# CDR3 substitutions in a nanobody designed against Cas2

The starting design was a 121-residue nanobody (VHH) for which the model found no reliable placement on the target, the CRISPR-associated protein Cas2 from Gammaproteobacteria. All structures, and every gain or loss described here, were computed rather than measured.

Target sequence: MATYLVMYDLVKHKDYNRLIEQIKTYPKWARPLESVWIIVCDQSSAEVRDHLMKFIDADDKLLVVKSGNYGAWKGITTTVSDWMKNNL

Starting nanobody: QVQLQESGGGLVQAGGSLRLSCAASRSNTSGFDLNWYRQPPGMQRELVATITSRGSTNYADSVKGRFTISRDRARNTVYLQMNSLKPEDTGVYYCNAERLSRDGLVADSYWGQGTQVTVSS

Co-folded model of the target and the binder:
């Protein structure tokens, strides 16, 4: 199991419910920011990218980065903060 | 923590029926939403049916009226009754238990290994 940050820039006003639905299929996830998710899974960063890129447009941007198991944040809800403390 | 095991898959002719079962162990699933997903050949996993921790049910449009999800809390088991099966229903069916936070911003999910359903014409 590894933890990944999944980050995106979506260029057009498009319904991205299908992207969000696919992110939610991972074993564990949190959504600390509107365009930033954190997931826990057995796949590689490239496999996660290949899966999720199918659900965005050609001019959208997607970044998947493995967690370094350490972070700091501000303005995040207690629920997501507790999750991040246990899962980064 | 929660372990899930599907059963009841197999080969069935179009128009037939199957009943899938998913037994949960090692933890009670009372507080979980229970889901069935399917993965058709060469496609991504898709949600088929949900039964929430409070008992509400929801279905994908493609299966509404043909499939029924139910749970037996005493046996810690969820079922999918699949009627009027079509070749398009072919795929691996996965049981899923999800504990979603109240604000909807975090979840833990547990998955079974899947059971193959093949609907022949």
């Amino acid at each position: 199991m590894a933890t990944y940050l999944v980050m995106y820039d979506l260029v057009k006003h498009k319904d991205y419910n299908r992207l969000i639905e696919q992110i939610k299929t991972y074993p564990k996830w949190a959504r600390p920011l509107e365009s930033v998710w954190i997931i826990v899974c057995d796949q590689s960063s490239a496999e996660v990218r290949d899966h999720l890129m199918k659900f965005i447009d050609a001019d959208d941007k997607l970044l998947v980065v493995k967690s370094g198991n350490y972070g700091a944040w501000k303005g995040i809800t207690t629920t997501v903060s507790d999750w991040m403390k246990n899962n980064l | 923590q929660v372990q899930l095991q599907e059963s009841g898959g197999g080969l069935v002719q179009a128009g037939g029926s199957l009943r899938l079962s998913c037994a949960a162990s090692r933890s009670n699933t009372s507080g979980f939403d229970l889901n069935w997903y399917r993965q058709p050949p060469g496609m991504q996993r898709e949600l088929v049916a949900t039964i929430t921790s409070r008992g509400s049910t929801n279905y994908a449009d493609s299966v509404k009226g043909r499939f029924t999800i139910s749970r037996d809390r005493a046996r810690n088991t969820v079922y999918l009754q699949m009627n009027s099966l079509k070749p398009e229903d072919t795929g691996v069916y996965y049981c899923n238990a999800e504990r979603l936070s109240r604000d909807g911003l975090v979840a833990d999910s547990y998955w079974g290994q899947g059971t193959q359903v093949t609907v022949s014409s």

Residues are numbered sequentially along each chain, without an antibody numbering scheme. Each variant was built from and compared with the template, the leading design at that point. All substitutions lay in the nanobody's CDR3 loop.

## Variant 1: S101F

S101F was predicted to impair binding. It replaced a small hydroxyl side chain with an aromatic ring, but neither design had a well-defined position on Cas2, so the decline could not be traced to a contact.

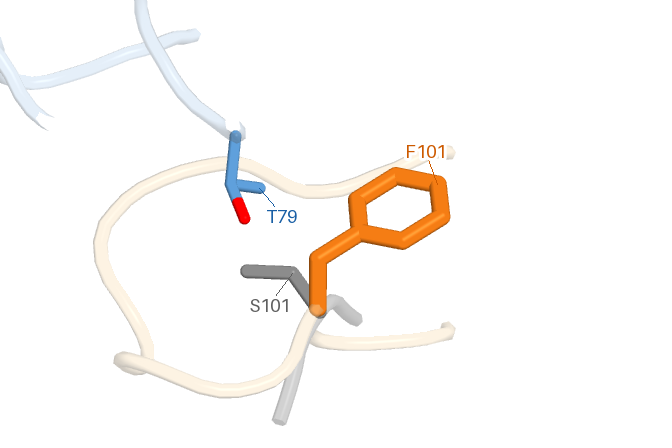
Close-up of S101F near target T79, with the old side chain in gray, the new one in orange and target residues in blue. Only one of the repeated predictions is pictured each time, with dashes for its possible hydrogen bonds; only those that persist from model to model count as bonds in the text.

## Variant 2: D103S

D103S also came out behind in the prediction. Removing this negative charge from the loop left the nanobody's placement uncertain, and the starting design remained the template.

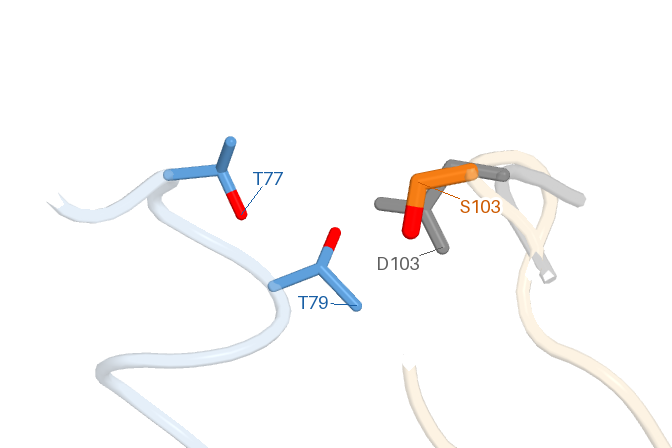
D103S shown with target T77 and T79.

## Variant 3: G104T and L105F

Predicted binding was weaker with G104T and L105F together. Threonine restricts a backbone that glycine leaves flexible, and phenylalanine is bulkier than leucine. With no dependable complex to inspect, neither effect could be singled out as the cause.

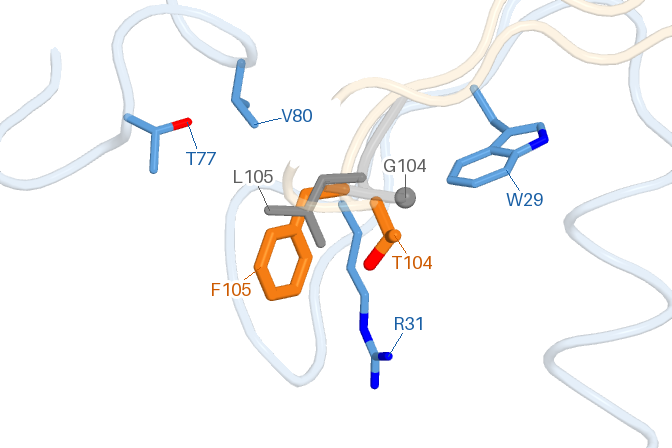
G104T and L105F shown with target W29, R31, T77 and V80.

## Variant 4: L105I and D108L

The combination of L105I and D108L was expected to hurt binding. It moved a side-chain branch closer to the backbone and exchanged an acid for a hydrophobic residue, but the more apolar loop still found no settled site.

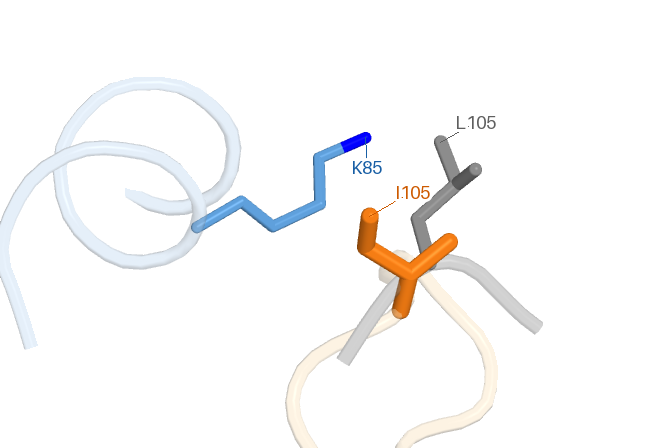
L105I near target K85, with the old binder laid onto the new pose.

## Variant 5: S101T

S101T made the nanobody less likely to bind, by the model. The substitution kept the hydroxyl and added only a methyl group. The binding mode stayed unresolved and offered no explanation.

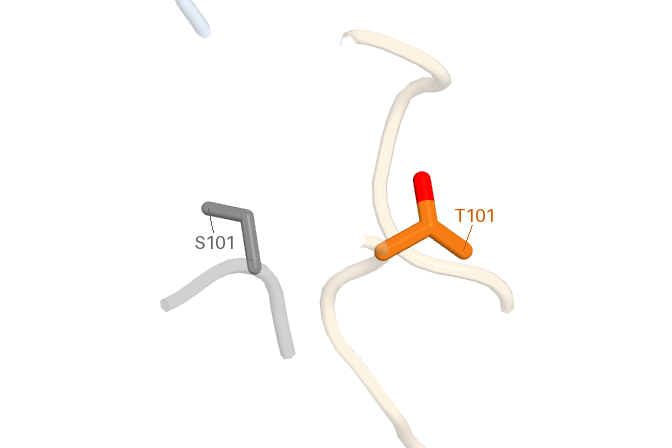
S101T with the old binder laid onto the new pose and no target residue close enough to be drawn.

## Variant 6: E98L

E98L was predicted to improve binding greatly, and this variant became the template. The nanobody now took up a defined position, with L98 resting against W29 in a strand of the target. Leucine offers a tryptophan ring a nonpolar surface, whereas glutamate carries a charge that is costly to bury, which may explain the gain. Further along CDR3, L105 formed a main-chain hydrogen bond with target R31 and lay against both that residue and target V80.

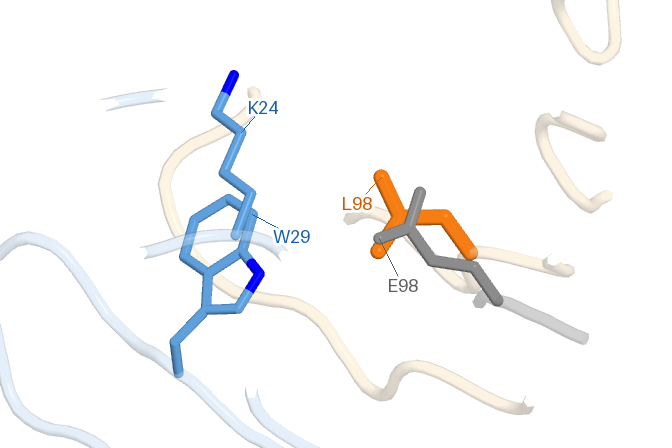
E98L shown with target K24 and W29.

## Variant 7: S101R and L105Y

With S101R and L105Y, predicted binding was much weaker. In the template, S101 only grazed target T79, while L105 made its contacts with target R31 and V80. The variant could no longer be placed reliably. Tyrosine may have fitted the leucine site poorly, or arginine may have been unwelcome near a surface bearing basic residues, but the pairing left this open.

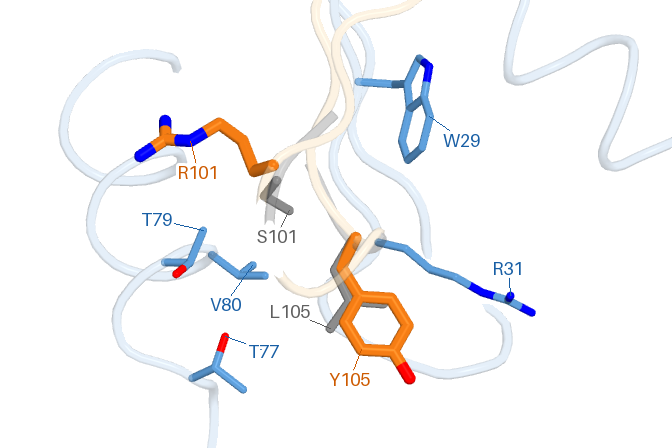
S101R and L105Y shown with target W29, R31, T77, T79 and V80.

## Variant 8: L98I

L98I fell behind the template in the prediction. Both isomers lay against target W29, so the contacts did not account for the difference. Isoleucine branches nearer the backbone and may have met the ring less comfortably, suggesting that shape mattered here as well as hydrophobicity.

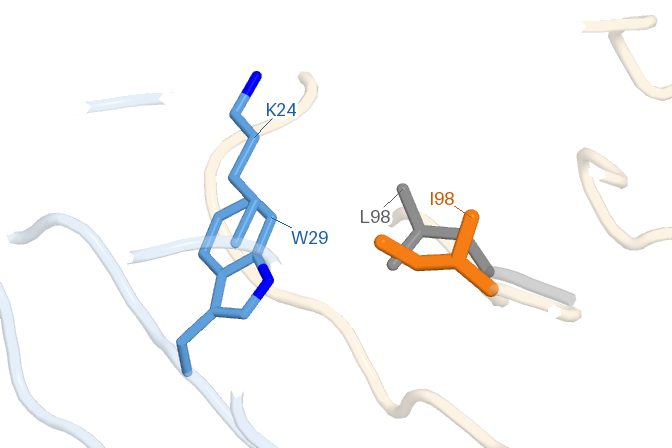
L98I shown with target K24 and W29.

## Variant 9: G104R

Predicted binding was much stronger with G104R, which joined E98L in the template. The arginine, like the glycine before it, made only glancing contact with target W29. The differences lay elsewhere: framework Y37 gained a hydrogen bond to the backbone of target E21, nanobody D103 settled against target T79, and L98 eased away from target W29. The benefit was therefore probably indirect, perhaps through a change in loop conformation that reseated the nanobody.

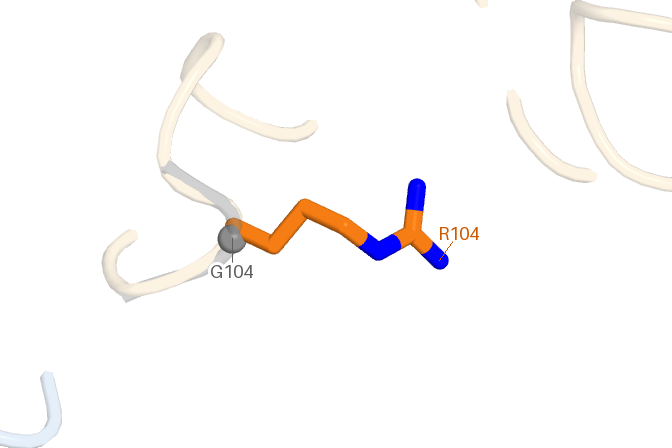
G104R, with no target residue close enough to be drawn.

## Variant 10: L98W and R104M

L98W combined with R104M was predicted to impair binding severely. In the template, L98 lightly brushed target K24 and W29, and R104 brushed the same tryptophan. The variant had no dependable placement. A large indole at 98 may have crowded the interface, and methionine removed the charge at 104, but their contributions could not be separated.

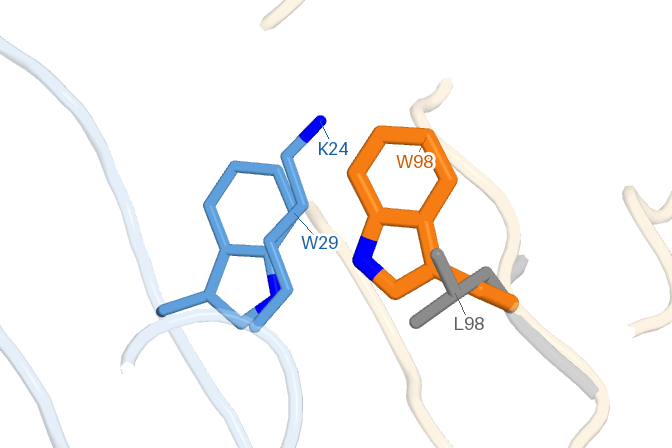
L98W near target K24 and W29, with the variant laid onto the earlier design's pose.

## Variant 11: S101E and S109I

The variant carrying S101E and S109I came out far behind in the prediction. S101 had been marginal to the interface, but S109 had hydrogen-bonded to the backbone of target K24 and met target P27 through both main-chain bonding and close packing. After the substitutions, the complex was no longer well defined. Isoleucine lacks serine's hydroxyl and needs more room, a plausible cause, although the new charge at 101 may have contributed.

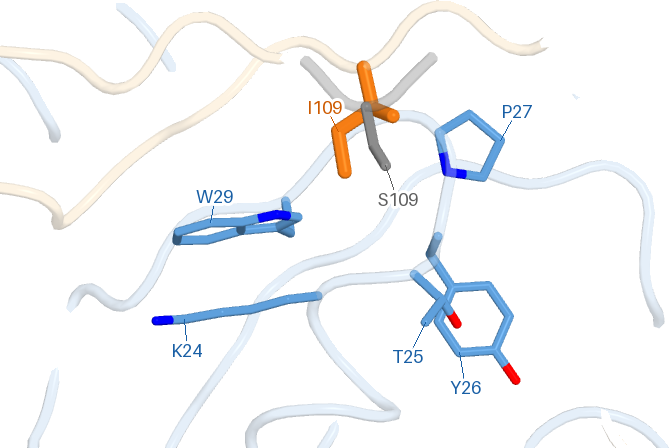
S109I shown with target K24, T25, Y26, P27 and W29.

## Variant 12: L105W

L105W was expected to hurt binding. Tryptophan preserved leucine's main-chain hydrogen bond to target R31 and its contacts with target R31 and V80, but the salt bridge between nanobody D108 and target K28 was lost. The larger ring gained no new partner and may have shifted the neighboring part of the loop.

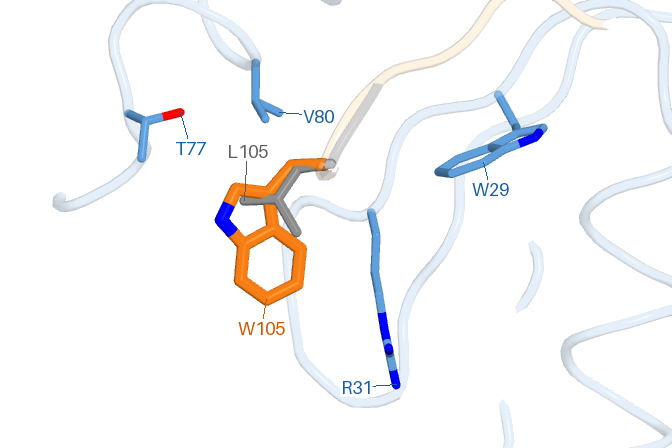
L105W shown with target W29, R31, T77 and V80.

## Variant 13: A107Y

By the model, A107Y was far less likely to bind than the template. A107 had been hydrogen-bonded, backbone to backbone, with target W29 and had rested against it. Tyrosine kept these interactions and reached target P27, while nanobody D108 gained a hydrogen bond to target W83.

The losses were in the framework. Y37 gave up its hydrogen bond to target E21 and its contact with target T25, and Q44 left target K54. The added bulk apparently tilted the body of the nanobody away from these helical residues.

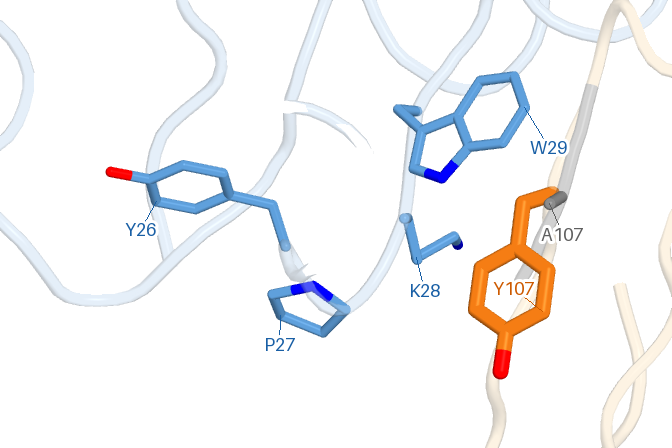
A107Y shown with target Y26, P27, K28 and W29.

## Variant 14: L98Q and A107W

L98Q with A107W likewise gave much weaker predicted binding. Glutamine did not maintain even leucine's light contact with target K24 and W29. W107 retained alanine's interactions with target W29 and added a hydrogen bond to the backbone of target P27, and nanobody D108 again bonded to target W83. Framework Y37 and Q44 lost the same contacts as with A107Y. This repetition pointed to bulk at 107, although L98Q may have added to the loss.

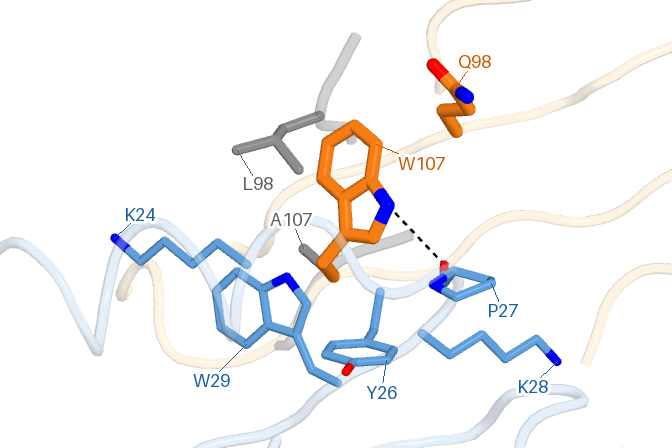
L98Q and A107W shown with target K24, Y26, P27, K28 and W29.

## Variant 15: S101T and A107P

S101T together with A107P was predicted to impair binding sharply. The model lost track of a consistent complex, in which S101 had skimmed target T79 and A107 had paired with the backbone of target W29. Proline has no amide hydrogen to donate and suits strand pairing poorly, making it the likelier cause. However, S101T had also been unfavorable on its own in the starting design.

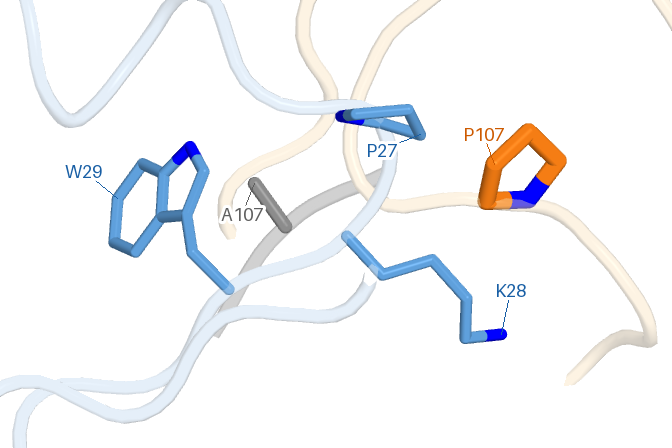
A107P near target P27, K28 and W29, with the variant laid onto the earlier design's pose.

## Variant 16: A107G and D108E

A107G and D108E came out ahead in the prediction, and both were carried into the template. Glycine kept the main-chain hydrogen bond to target W29 while giving up alanine's packing, and nanobody L98 returned to that tryptophan. E108 lay against target K28 in place of aspartate's salt bridge. Nanobody D103 and S109 lost their packing against target T79 and P27, respectively. Removing the methyl group may have let the loop sit closer, but neither substitution was tested alone.

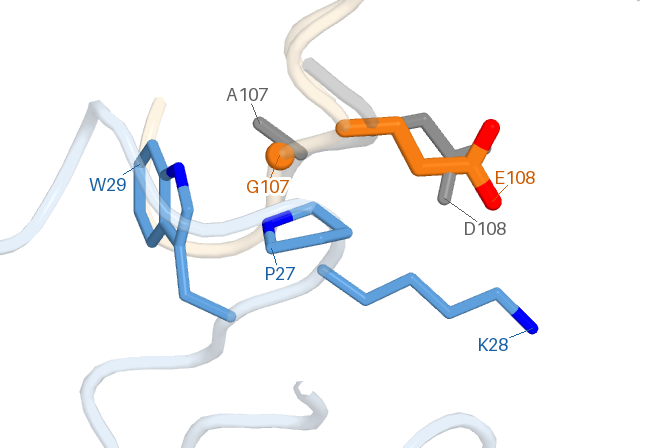
A107G and D108E shown with target P27, K28 and W29.

## Variant 17: S109Y

S109Y was expected to hurt binding substantially. Tyrosine kept the main-chain bond to target P27 and stacked against that residue, but lost serine's hydrogen bond to the backbone of target K24. Although nanobody E108 gained a salt bridge with target K28, framework Y37 separated from target T25, and framework Q44 from target K54 and F55. As at 107, a large ring seemed to add local contact at the framework's expense.

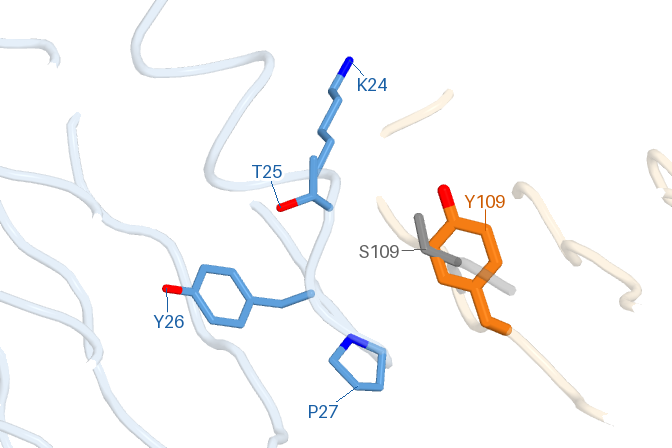
S109Y shown with target K24, T25, Y26 and P27.

## Variant 18: L105I and G107D

Predicted binding was far weaker with L105I and G107D. Both positions had been paired with the target backbone, L105 at R31 and G107 at W29, and L105 had also leaned on target R31 and V80. The variant had no reliable placement. Aspartate probably brought unwanted size and charge beside the tryptophan, though the altered branching at 105 could also have been responsible.

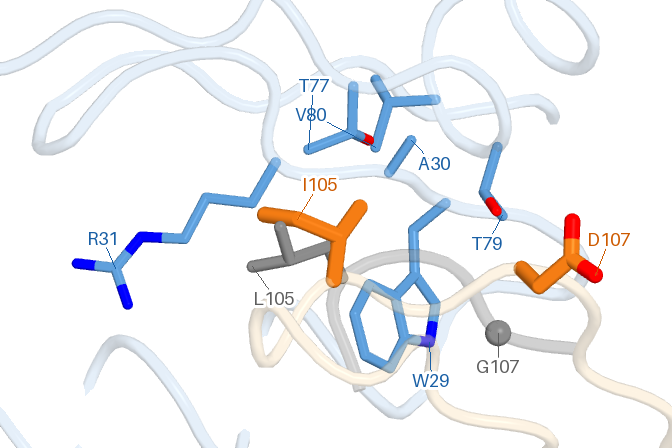
L105I and G107D shown with target W29, A30, R31, T77, T79 and V80.

## The final design

Variant 16 was the best design overall. It carried E98L, G104R, A107G and D108E, had a confidently modelled interface, and came out far ahead of the starting design in the prediction.

Final nanobody: QVQLQESGGGLVQAGGSLRLSCAASRSNTSGFDLNWYRQPPGMQRELVATITSRGSTNYADSVKGRFTISRDRARNTVYLQMNSLKPEDTGVYYCNALRLSRDRLVGESYWGQGTQVTVSS

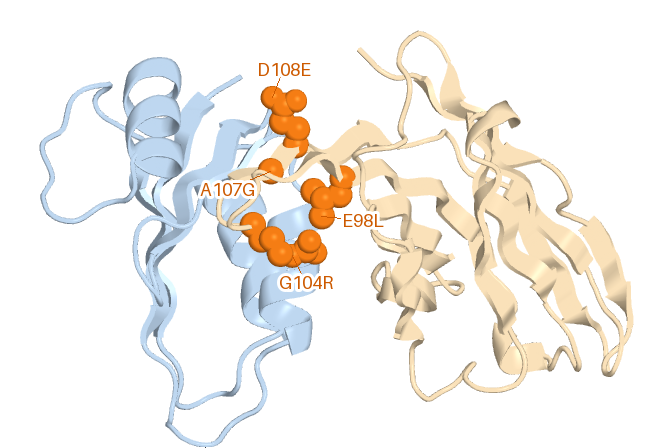
The whole final complex, with the target in pale blue, the binder in pale orange and side chains that differ from the start as orange spheres.

## What the predictions favor on Cas2

The predictions favored a CDR3 that ran alongside the target like an extra strand, with the backbones of nanobody L105, G107 and S109 bonded to target R31, W29 and P27. Medium-sized aliphatic side chains surrounded this pairing. L98 and L100 covered target W29, L105 met target R31 and V80, and V106 contacted target A30, T79, V80 and W83. Leucine was the preferred residue among those tried at 98 and 105, while 100 and 106 were never varied.

Small residues were favored at nanobody positions 107 and 109: glycine or alanine at the first, and serine, which bonded to the backbone of target K24, at the second. An acidic residue at 108 sat beside target K28, although a salt bridge there did not ensure stronger predicted binding. Arginine was favored at 104 despite making little direct contact, and no variant that replaced S101 came out ahead.

The framework supplied the rest of the interface. Y37 and W111 lay against target T25, with W111 also bonding to its backbone. L47 met target E21, the backbone of R45 bonded to target Q22, and Q44 rested against target K54 and F55.

The predictions argued against glutamate at 98, larger rings at 105 and, less directly, proline or aspartate at 107. They disfavored aromatic side chains at 107 and 109 particularly strongly. Extra contact in the loop was a poor trade when it drew the framework away from the target's helices.